Minibinder design against a Bacillaceae DNA starvation/stationary phase protection protein

The target was a DNA starvation/stationary phase protection protein from Bacillaceae, and the starting design was a helical minibinder of 94 residues. All structures and binding effects described here were computed, not measured.

Target sequence: MRGDVLVSNQLHTFLNQQVANFAVLTEKLHHFHYYVNGTSFFTLHNELREEFKYSFERVDDFSERLLMVGGKPITSLKEYLEHTTLVENQKEFKDAQSMLETVIKDYTQLVSELKTGIELADAANDPVSEDFFIGIITYFEDRIWQFKSFLGK

Starting design: MSEAEREVRALIAALRVAEAGDPVKELPDVMRAGNRTLAALGLKVRESREYPSQHETWSDLLKLMAMAEEPDMRFYVKVGRRKAERALRYVQAQ

Structure prediction before any mutation:
């Protein structure tokens, strides 16, 4: 009984962490979209647009899920920076490869965090959140594979 | 016992074998049982973009198992087993 409250609080904290992560990720992907250059410009400019759109829509999804489970989403840039586990971009990147390597690293980190989220959702008896995390992991694993393939890895 | 219950029980059995042993070796049996369970539970297409359908989630999870290497494959098999056990309770309550 008392464990239910602690697990629900852990899930609420996790959901807010992901609100922050996807908000910060959106701006990291904006950076790459605006500054990518080189021989693959047209392809990467378009793909990175799709990525920041996907990321931005997740901010809404996580915030609304948090409301649905009785939590309160963060909504300020200061709070996003305080809660995110992602590292903001450096000002300059050597080339498109270094940008995509950062995307792969961030997506890989978020997959790892979302697997922890699956365990928190299970412990909270929240299969809706579990299903939600599975879907995002599936998207990221597909994109990680595609970006690695693009880089020849 | 209904078709849905039979297929969910078979999926649970396949997932338990994979979880206890070598999920790479057992993956074909898990995939077959998973696909039969998808057919038995229906093919409802999700109308809302906010939450996945049960069919969509199972399809995603089977894809993750097939794409993953150890130890991630074992993690997704565990998640699948728990989800299938939950589904069995729902089917039995019908």

The binder lay with helices 3 and 4 against a largely helical, acidic face of the target. Its Thr57, Leu64, Phe75, Tyr76 and Val79 covered a hydrophobic patch formed by target Ile118, Ile134 and Ile137. Around this patch, binder Lys63, Lys78, Arg82, Lys83 and Arg86 formed salt bridges with target carboxylates, and binder Asp72 paired with target Lys115. At one edge, binder Tyr51 rested on target Arg65, Met68 and Val128. All mutations below were in the binder.

Trial 1. Thr57→Tyr/Leu61→Phe/Met67→Gln/Tyr76→His gave much lower predicted affinity. The variant could not be placed reliably on the target. Binder Thr57 and Leu61 had sat by target Ile134, where aromatic rings may have been too bulky, while the smaller, more polar His76 may have covered target Lys115 and Ile137 less well than tyrosine.

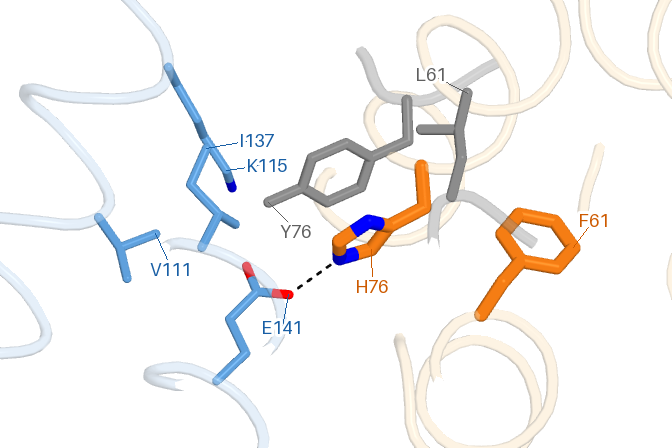
Tyr76→His and Leu61→Phe near target Val111, Lys115, Ile137 and Glu141, with old side chains in gray, new ones in orange and target residues in blue. Only one of the repeated predictions is pictured each time, with dashes for its possible hydrogen bonds; only those that persist from model to model count as bonds in the text.

Trial 2. Tyr51→Ile/Lys78→Leu/Lys83→Met was expected to be a weaker binder. The neutral replacements for the lysines gave up salt bridges to target Glu119 and Asp131. Binder Ile51 kept target Val128 and reached Phe132, but left Arg65 and Met68. Either the lost charge pairing or the altered edge could have contributed.

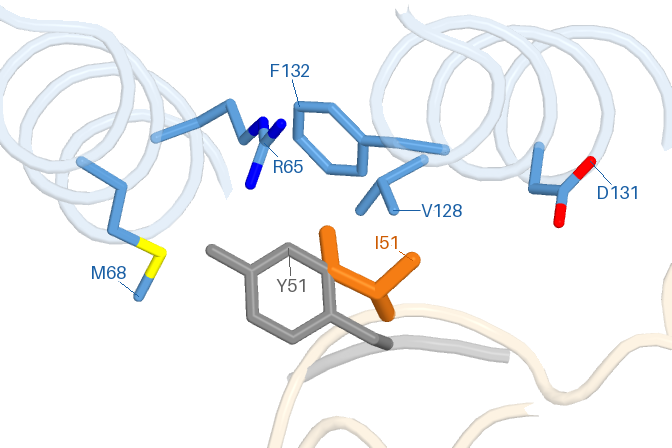
Tyr51→Ile with target Arg65, Met68, Val128, Asp131 and Phe132.

Trial 3. Glu50→Arg/Tyr51→Ile/Arg82→Tyr/Lys83→Asn was predicted to be severely damaging. Binder Arg50 found new partners in target Asp60, Asp61 and Glu64. However, Tyr82 lost arginine's salt bridges to target Glu119 and Asp122, and Asn83 only grazed target Asp131. Charge pairs gained at the periphery apparently could not offset the losses along helix 4.

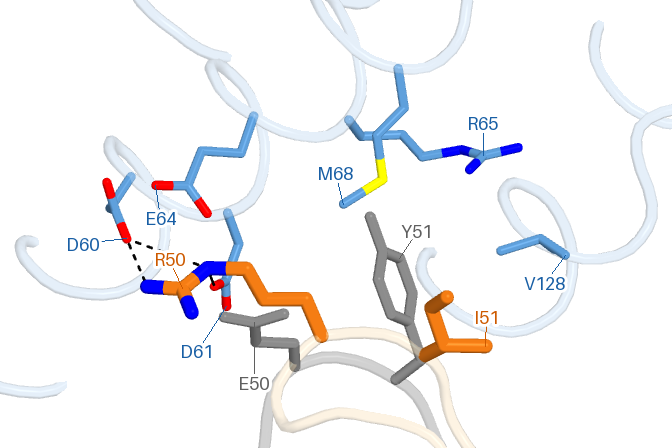
Glu50→Arg and Tyr51→Ile with target Asp60, Asp61, Glu64, Arg65, Met68 and Val128.

Trial 4. With Tyr51→Trp/Thr57→Asn/Leu61→Val/Val79→Gly, predicted affinity was far lower. Binder Asn57 hydrogen-bonded to the backbone of target Asp131 and Val61 packed against target Ile134, but Trp51 found no lasting partner. Gly79 lost valine's contact with target Ile118, and binder Tyr76 left target Ile137. Glycine may have both opened a cavity and loosened the helix.

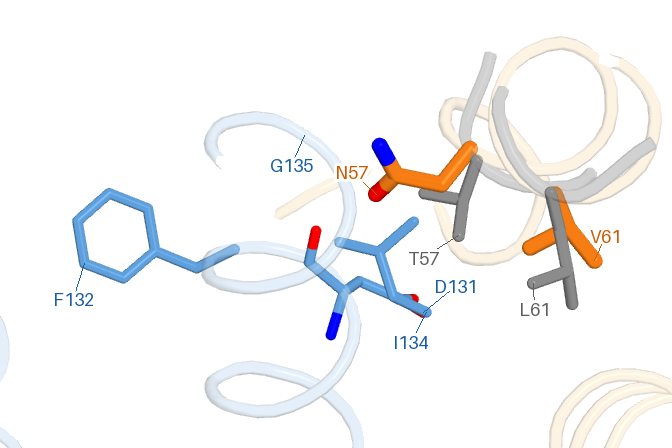
Thr57→Asn and Leu61→Val with target Asp131, Phe132, Ile134 and Gly135.

Trial 5. Leu64→Gln/Phe75→His/Lys78→Gln was expected to bind much more weakly, and its position on the target was uncertain. Binder Leu64 had lain against target Ile137, Thr138 and Glu141, and Phe75 against target Lys115, Ile118 and Glu119. Polar replacements probably suited these greasy contacts poorly, and Gln78 lacked the charge that had paired with target Glu119.

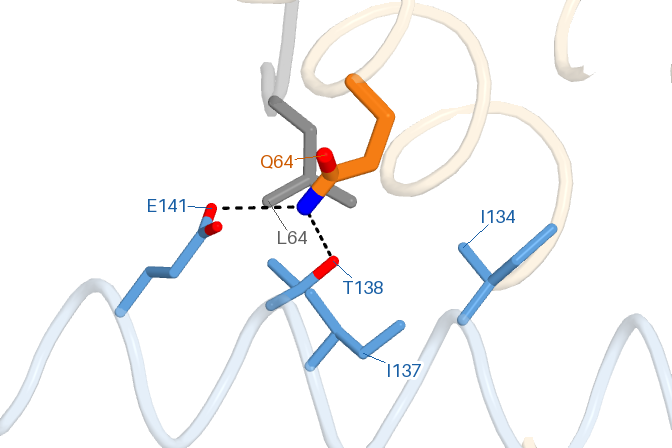
Leu64→Gln with target Ile134, Ile137, Thr138 and Glu141.

Trial 6. Pro52→His/Gln54→Tyr/Phe75→Lys lowered predicted affinity sharply. Binder Lys75 formed a salt bridge with target Glu119 but gave up the ring's packing, including that on target Ile118. His52 and Tyr54 both lost touch with target Asp131, although binder Ser53 and Thr57 gained hydrogen bonds to it. The new polar contacts seemed a poor exchange for hydrophobic cover.

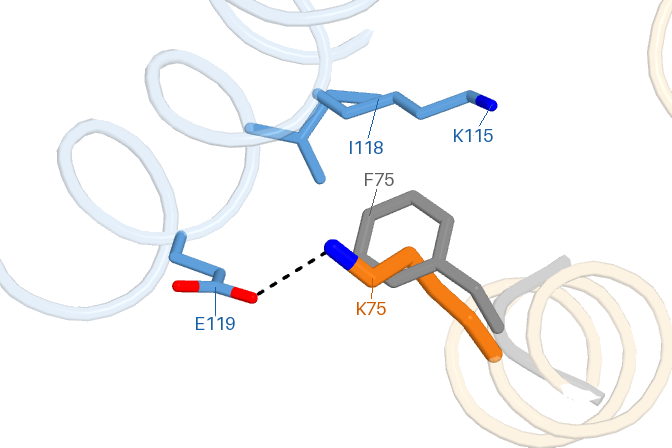
Phe75→Lys with target Lys115, Ile118 and Glu119.

Trial 7. Lys44→Tyr/Gln54→Lys/Glu56→Lys/Trp58→Met was predicted to be advantageous and became the running best. The new side chains made almost no contact: Lys56 brushed target Gly135, and Lys54 dropped glutamine's hydrogen bond to target Asp131. Elsewhere, binder Thr57 gained a hydrogen bond to that aspartate, Arg82 and Lys83 reached target Glu130, and Tyr51 left target Val128. Added positive charge near an acidic surface may have helped, as might a slight resettling of the helices.

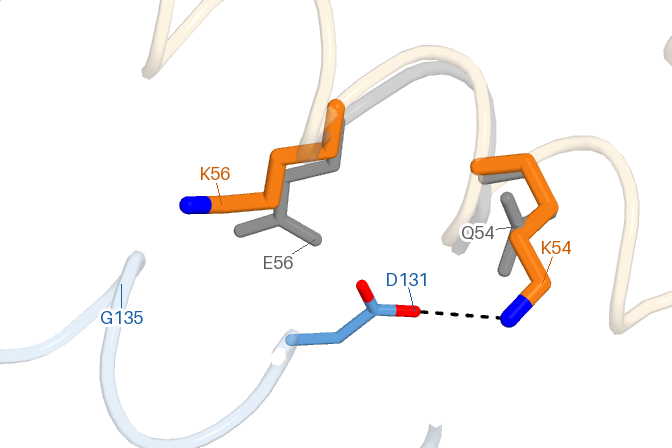
Gln54→Lys and Glu56→Lys with target Asp131 and Gly135.

Trial 8. Asp60→Thr/Asp72→Glu/Phe75→Lys/Tyr76→Trp was expected to be a far weaker binder than the new running best. No dependable binding arrangement emerged. Lysine again replaced the ring over target Ile118, while tryptophan may have been too large for tyrosine's place between target Lys115 and Ile137.

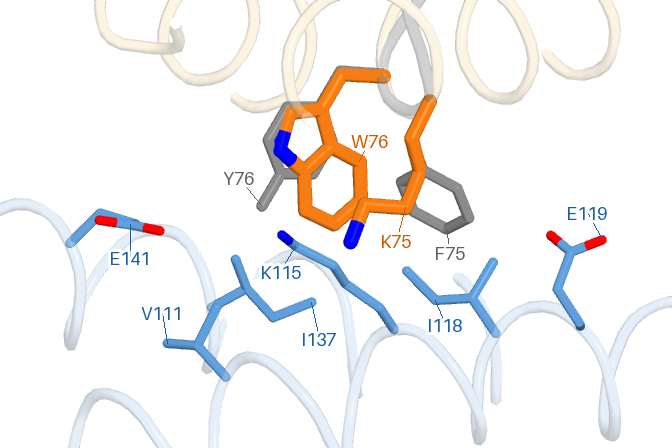
Tyr76→Trp and Phe75→Lys, laid onto the earlier design's pose, with target Val111, Lys115, Ile118, Glu119, Ile137 and Glu141.

Trial 9. For Leu64→Met/Phe75→Leu/Tyr76→Asp/Arg86→Leu, predicted affinity was much lower, and the modelled complex was unreliable. The first two mutations stayed hydrophobic but changed shape. Binder Asp76 would have put a charge beside target Ile137, and Leu86 could not reproduce arginine's salt bridges with target Asp122 and Glu130.

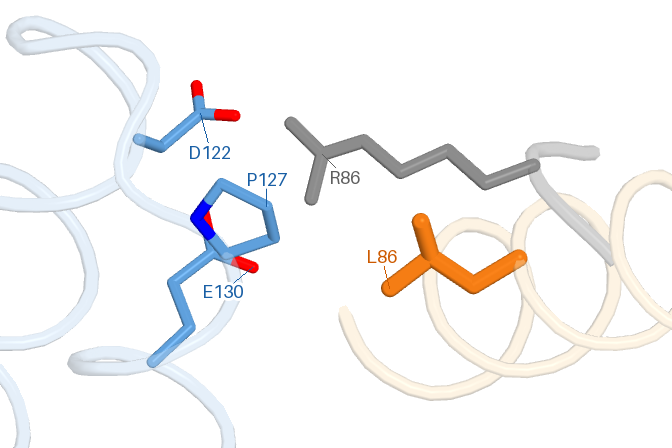
Arg86→Leu, laid onto the earlier design's pose, with target Asp122, Pro127 and Glu130.

Trial 10. Leu64→Phe/Phe75→Trp/Arg82→His was predicted to be highly damaging. The variant had no well-defined placement. Larger rings may have crowded the patch around target Ile118 and Ile137, while histidine, shorter and mostly uncharged, was an unlikely substitute for arginine among target Glu119, Asp122 and Glu130.

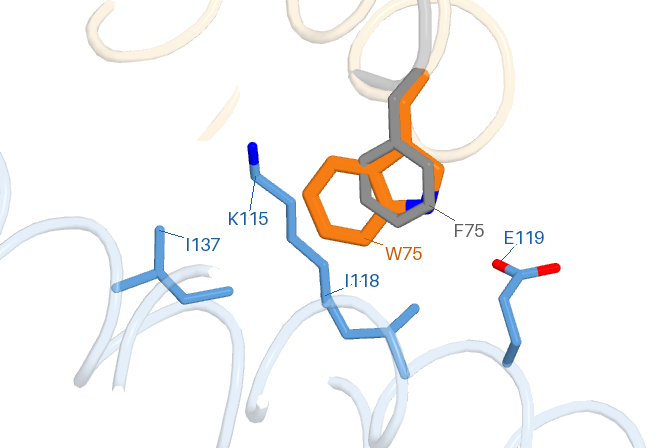
Phe75→Trp, laid onto the earlier design's pose, with target Lys115, Ile118, Glu119 and Ile137.

Trial 11. Lys56→His/Asp60→Glu/Leu61→Arg/Asp72→Glu gave lower predicted affinity. Binder Glu60 and Glu72 kept their partners, target Thr138 and Lys115, and Arg61 added salt bridges to target Glu130 and Asp131 while still touching Ile134. However, binder Thr57 lost its hydrogen bond to target Asp131 and its packing on Ile134, and Tyr76 left target Ile137. The longer side chains may have disturbed their neighbours' fit.

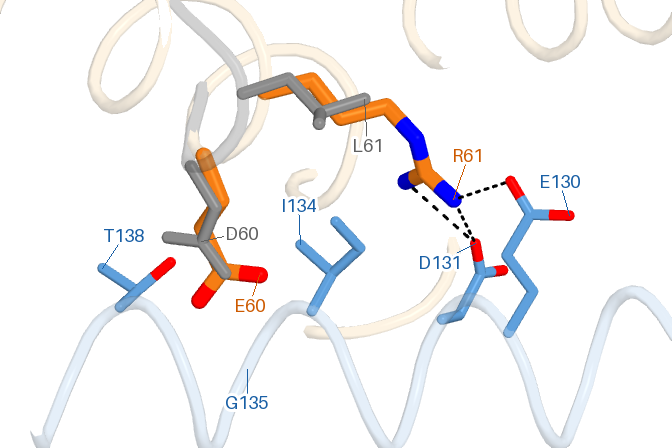
Leu61→Arg and Asp60→Glu with target Glu130, Asp131, Ile134, Gly135 and Thr138.

Trial 12. Met67→Ala/Asp72→Glu/Phe75→Glu/Arg86→Gln was expected to be a much weaker binder. Glu75 took over the salt bridge to target Lys115 from binder position 72, but left target Ile118 without the phenyl ring. Ala67 no longer reached target Glu141, Gln86 lost arginine's charge pairing, and binder Lys63 and Lys78 lost their salt bridges too. Both packing and charge matching appeared to suffer.

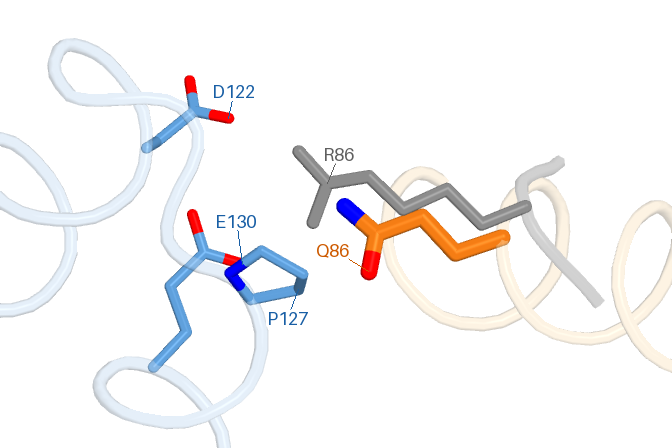
Arg86→Gln with target Asp122, Pro127 and Glu130.

Trial 13. Lys56→Thr/Leu64→Tyr/Phe75→Glu/Lys78→His brought a large fall in predicted affinity, and the model did not settle on a credible complex. Tyrosine may have overfilled leucine's place against target Ile137 and Thr138. Binder Glu75 would also have brought negative charge near target Glu119, just as its partner Lys78 was removed.

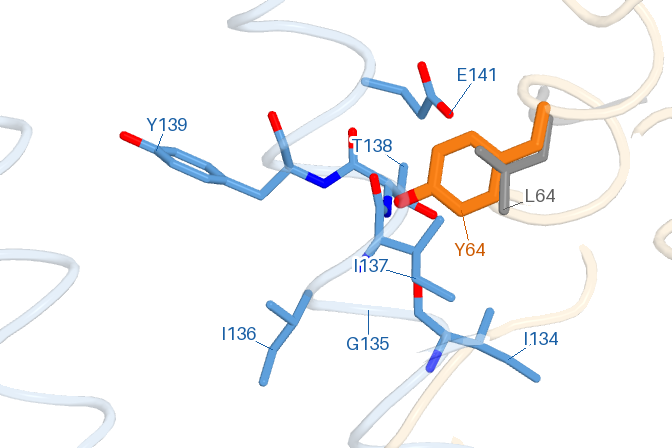
Leu64→Tyr, laid onto the earlier design's pose, with target Ile134, Gly135, Ile136, Ile137, Thr138, Tyr139 and Glu141.

Trial 14. Val8→Leu/Glu26→Arg/Asp29→Ala was expected to be a stronger binder and became the running best. These positions, in helices 1 and 2, made no sustained target contact before or after, and binder Thr57 lost its packing on target Ile134. The contacts therefore did not explain the gain. A better-supported fold or a more positive overall charge were possible reasons.

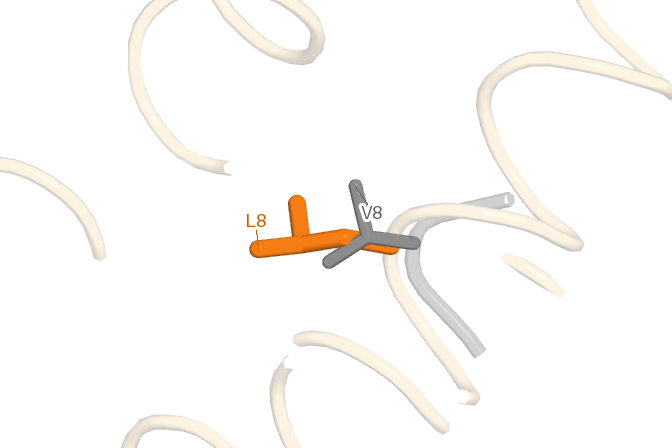
Val8→Leu, with no target residue close enough to be drawn.

Trial 15. Asp60→Gln/Leu64→Thr/Phe75→Trp/Arg82→Asn was predicted to be very damaging. Binder Gln60 stayed on target Thr138 and Trp75 still covered target Lys115 and Ile118. Thr64 hydrogen-bonded to target Thr138 but no longer reached Ile137, and binder Val79 came away from target Ile118. Salt bridges to target Glu119 and Asp122 vanished at Asn82, as did that of binder Lys78. Thinner packing and lost charge pairs probably both contributed.

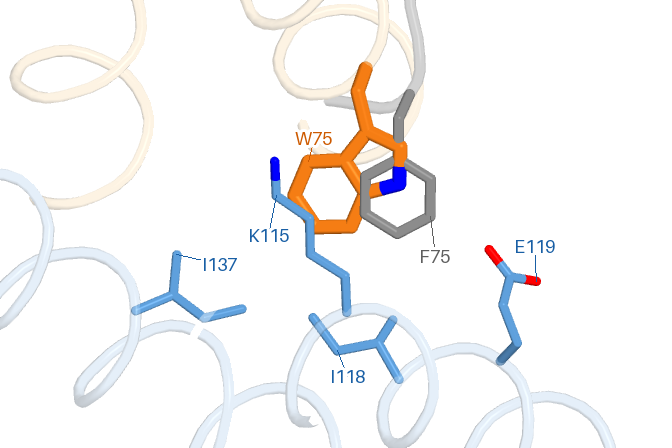
Phe75→Trp with target Lys115, Ile118, Glu119 and Ile137.

Trial 16. Predicted affinity was far lower for Asp60→Val/Phe75→Asp/Val79→Tyr, whose docking was uncertain. Binder Phe75 and Val79 had shared target Ile118. Aspartate offered little nonpolar surface and could repel target Glu119, while tyrosine may not have fitted valine's space. Together with the earlier glycine, this suggested a preference for a compact hydrophobic residue at binder position 79.

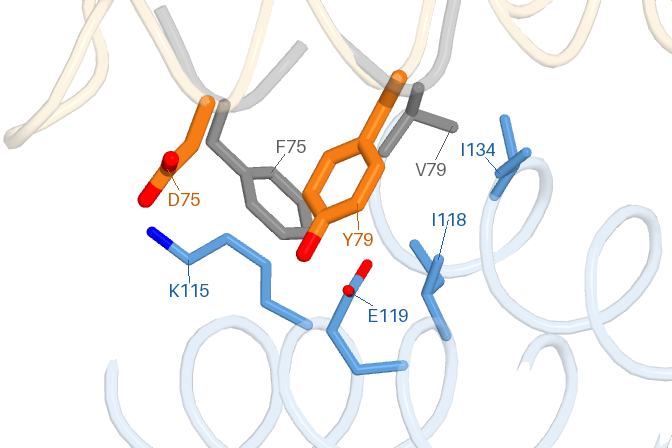
Val79→Tyr and Phe75→Asp, laid onto the earlier design's pose, with target Lys115, Ile118, Glu119 and Ile134.

Trial 17. Thr37→Tyr/Ser59→Glu/Met67→Arg/Val91→Ala was expected to bind more weakly. Only position 67 touched the target, trading methionine's packing on target Glu141 for a salt bridge with Asp142. Binder Arg86 shifted from target Asn125 and Pro127 to Glu130. These exchanges gave no clear explanation, and the other mutations may have acted through the fold.

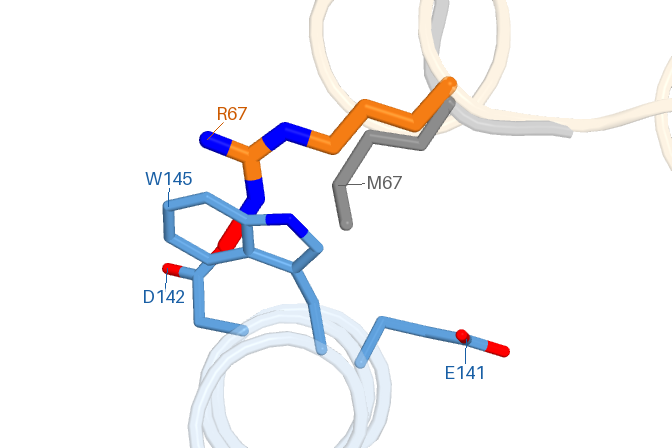
Met67→Arg with target Glu141, Asp142 and Trp145.

Trial 18. Met31→Gln/Arg49→Glu/Lys83→Ser was predicted to be tolerated, with affinity about unchanged, and was not carried forward. Positions 31 and 49 made no lasting target contact. Ser83 lost lysine's salt bridges to target Glu130 and Asp131, though binder Arg86 picked up Glu130, perhaps compensating. Lys83 thus looked dispensable here, so its loss need not have caused the declines in trials 2 and 3. Overall positive charge also seemed an incomplete explanation for the earlier gains.

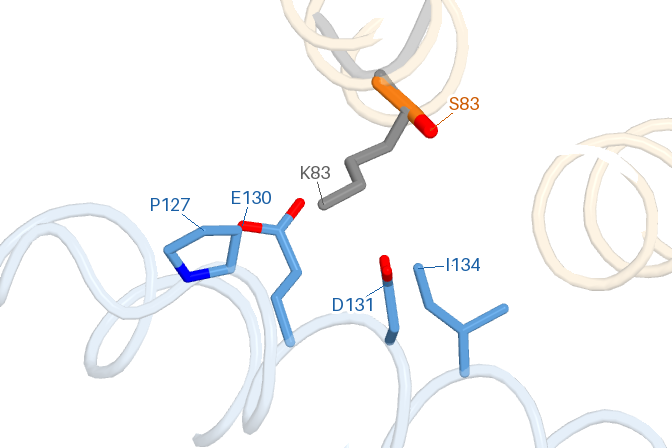
Lys83→Ser with target Pro127, Glu130, Asp131 and Ile134.

The best design overall came from trial 14 and carried Val8→Leu/Glu26→Arg/Asp29→Ala together with Lys44→Tyr/Gln54→Lys/Glu56→Lys/Trp58→Met from trial 7. Its predicted affinity was far higher than that of the starting design, and its interface was modelled with confidence, although none of the mutated residues made a steady target contact.

Final design: MSEAERELRALIAALRVAEAGDPVKRLPAVMRAGNRTLAALGLYVRESREYPSKHKTMSDLLKLMAMAEEPDMRFYVKVGRRKAERALRYVQAQ

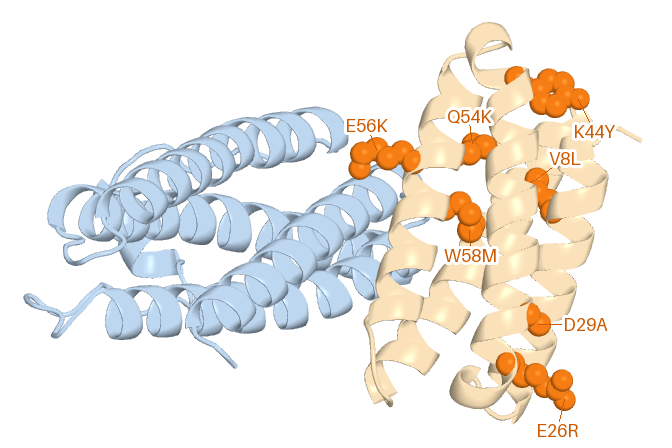
The final complex, with the target in pale blue, the binder in pale orange and side chains that differ from the start as orange spheres.

The predictions favored a closely fitted hydrophobic centre: binder Phe75 and Val79 on target Ile118, Leu64 and Tyr76 on target Ile137, and Leu61 on target Ile134. Every variant that replaced Phe75 was predicted to bind far more weakly, whether the replacement was charged, polar, aliphatic or a larger ring. Mutations always came in groups, however, and Leu64 never changed without Phe75, so individual contributions remained uncertain.

Around that centre, the predictions favored long basic side chains facing target Glu119 and Asp122, especially binder Arg82, supported by Lys78, with Arg86 near target Asn125, Pro127 and Glu130. They also favored keeping the short polar Thr57 at target Asp131, Asp60 against target Thr138, Asp72 opposite target Lys115, and Met67 along target Glu141. The changes to avoid were adding charge or bulk to the centre, shrinking its side chains, and trading packing for new salt bridges. The predicted gains came from leaving that centre intact and varying the residues outside it.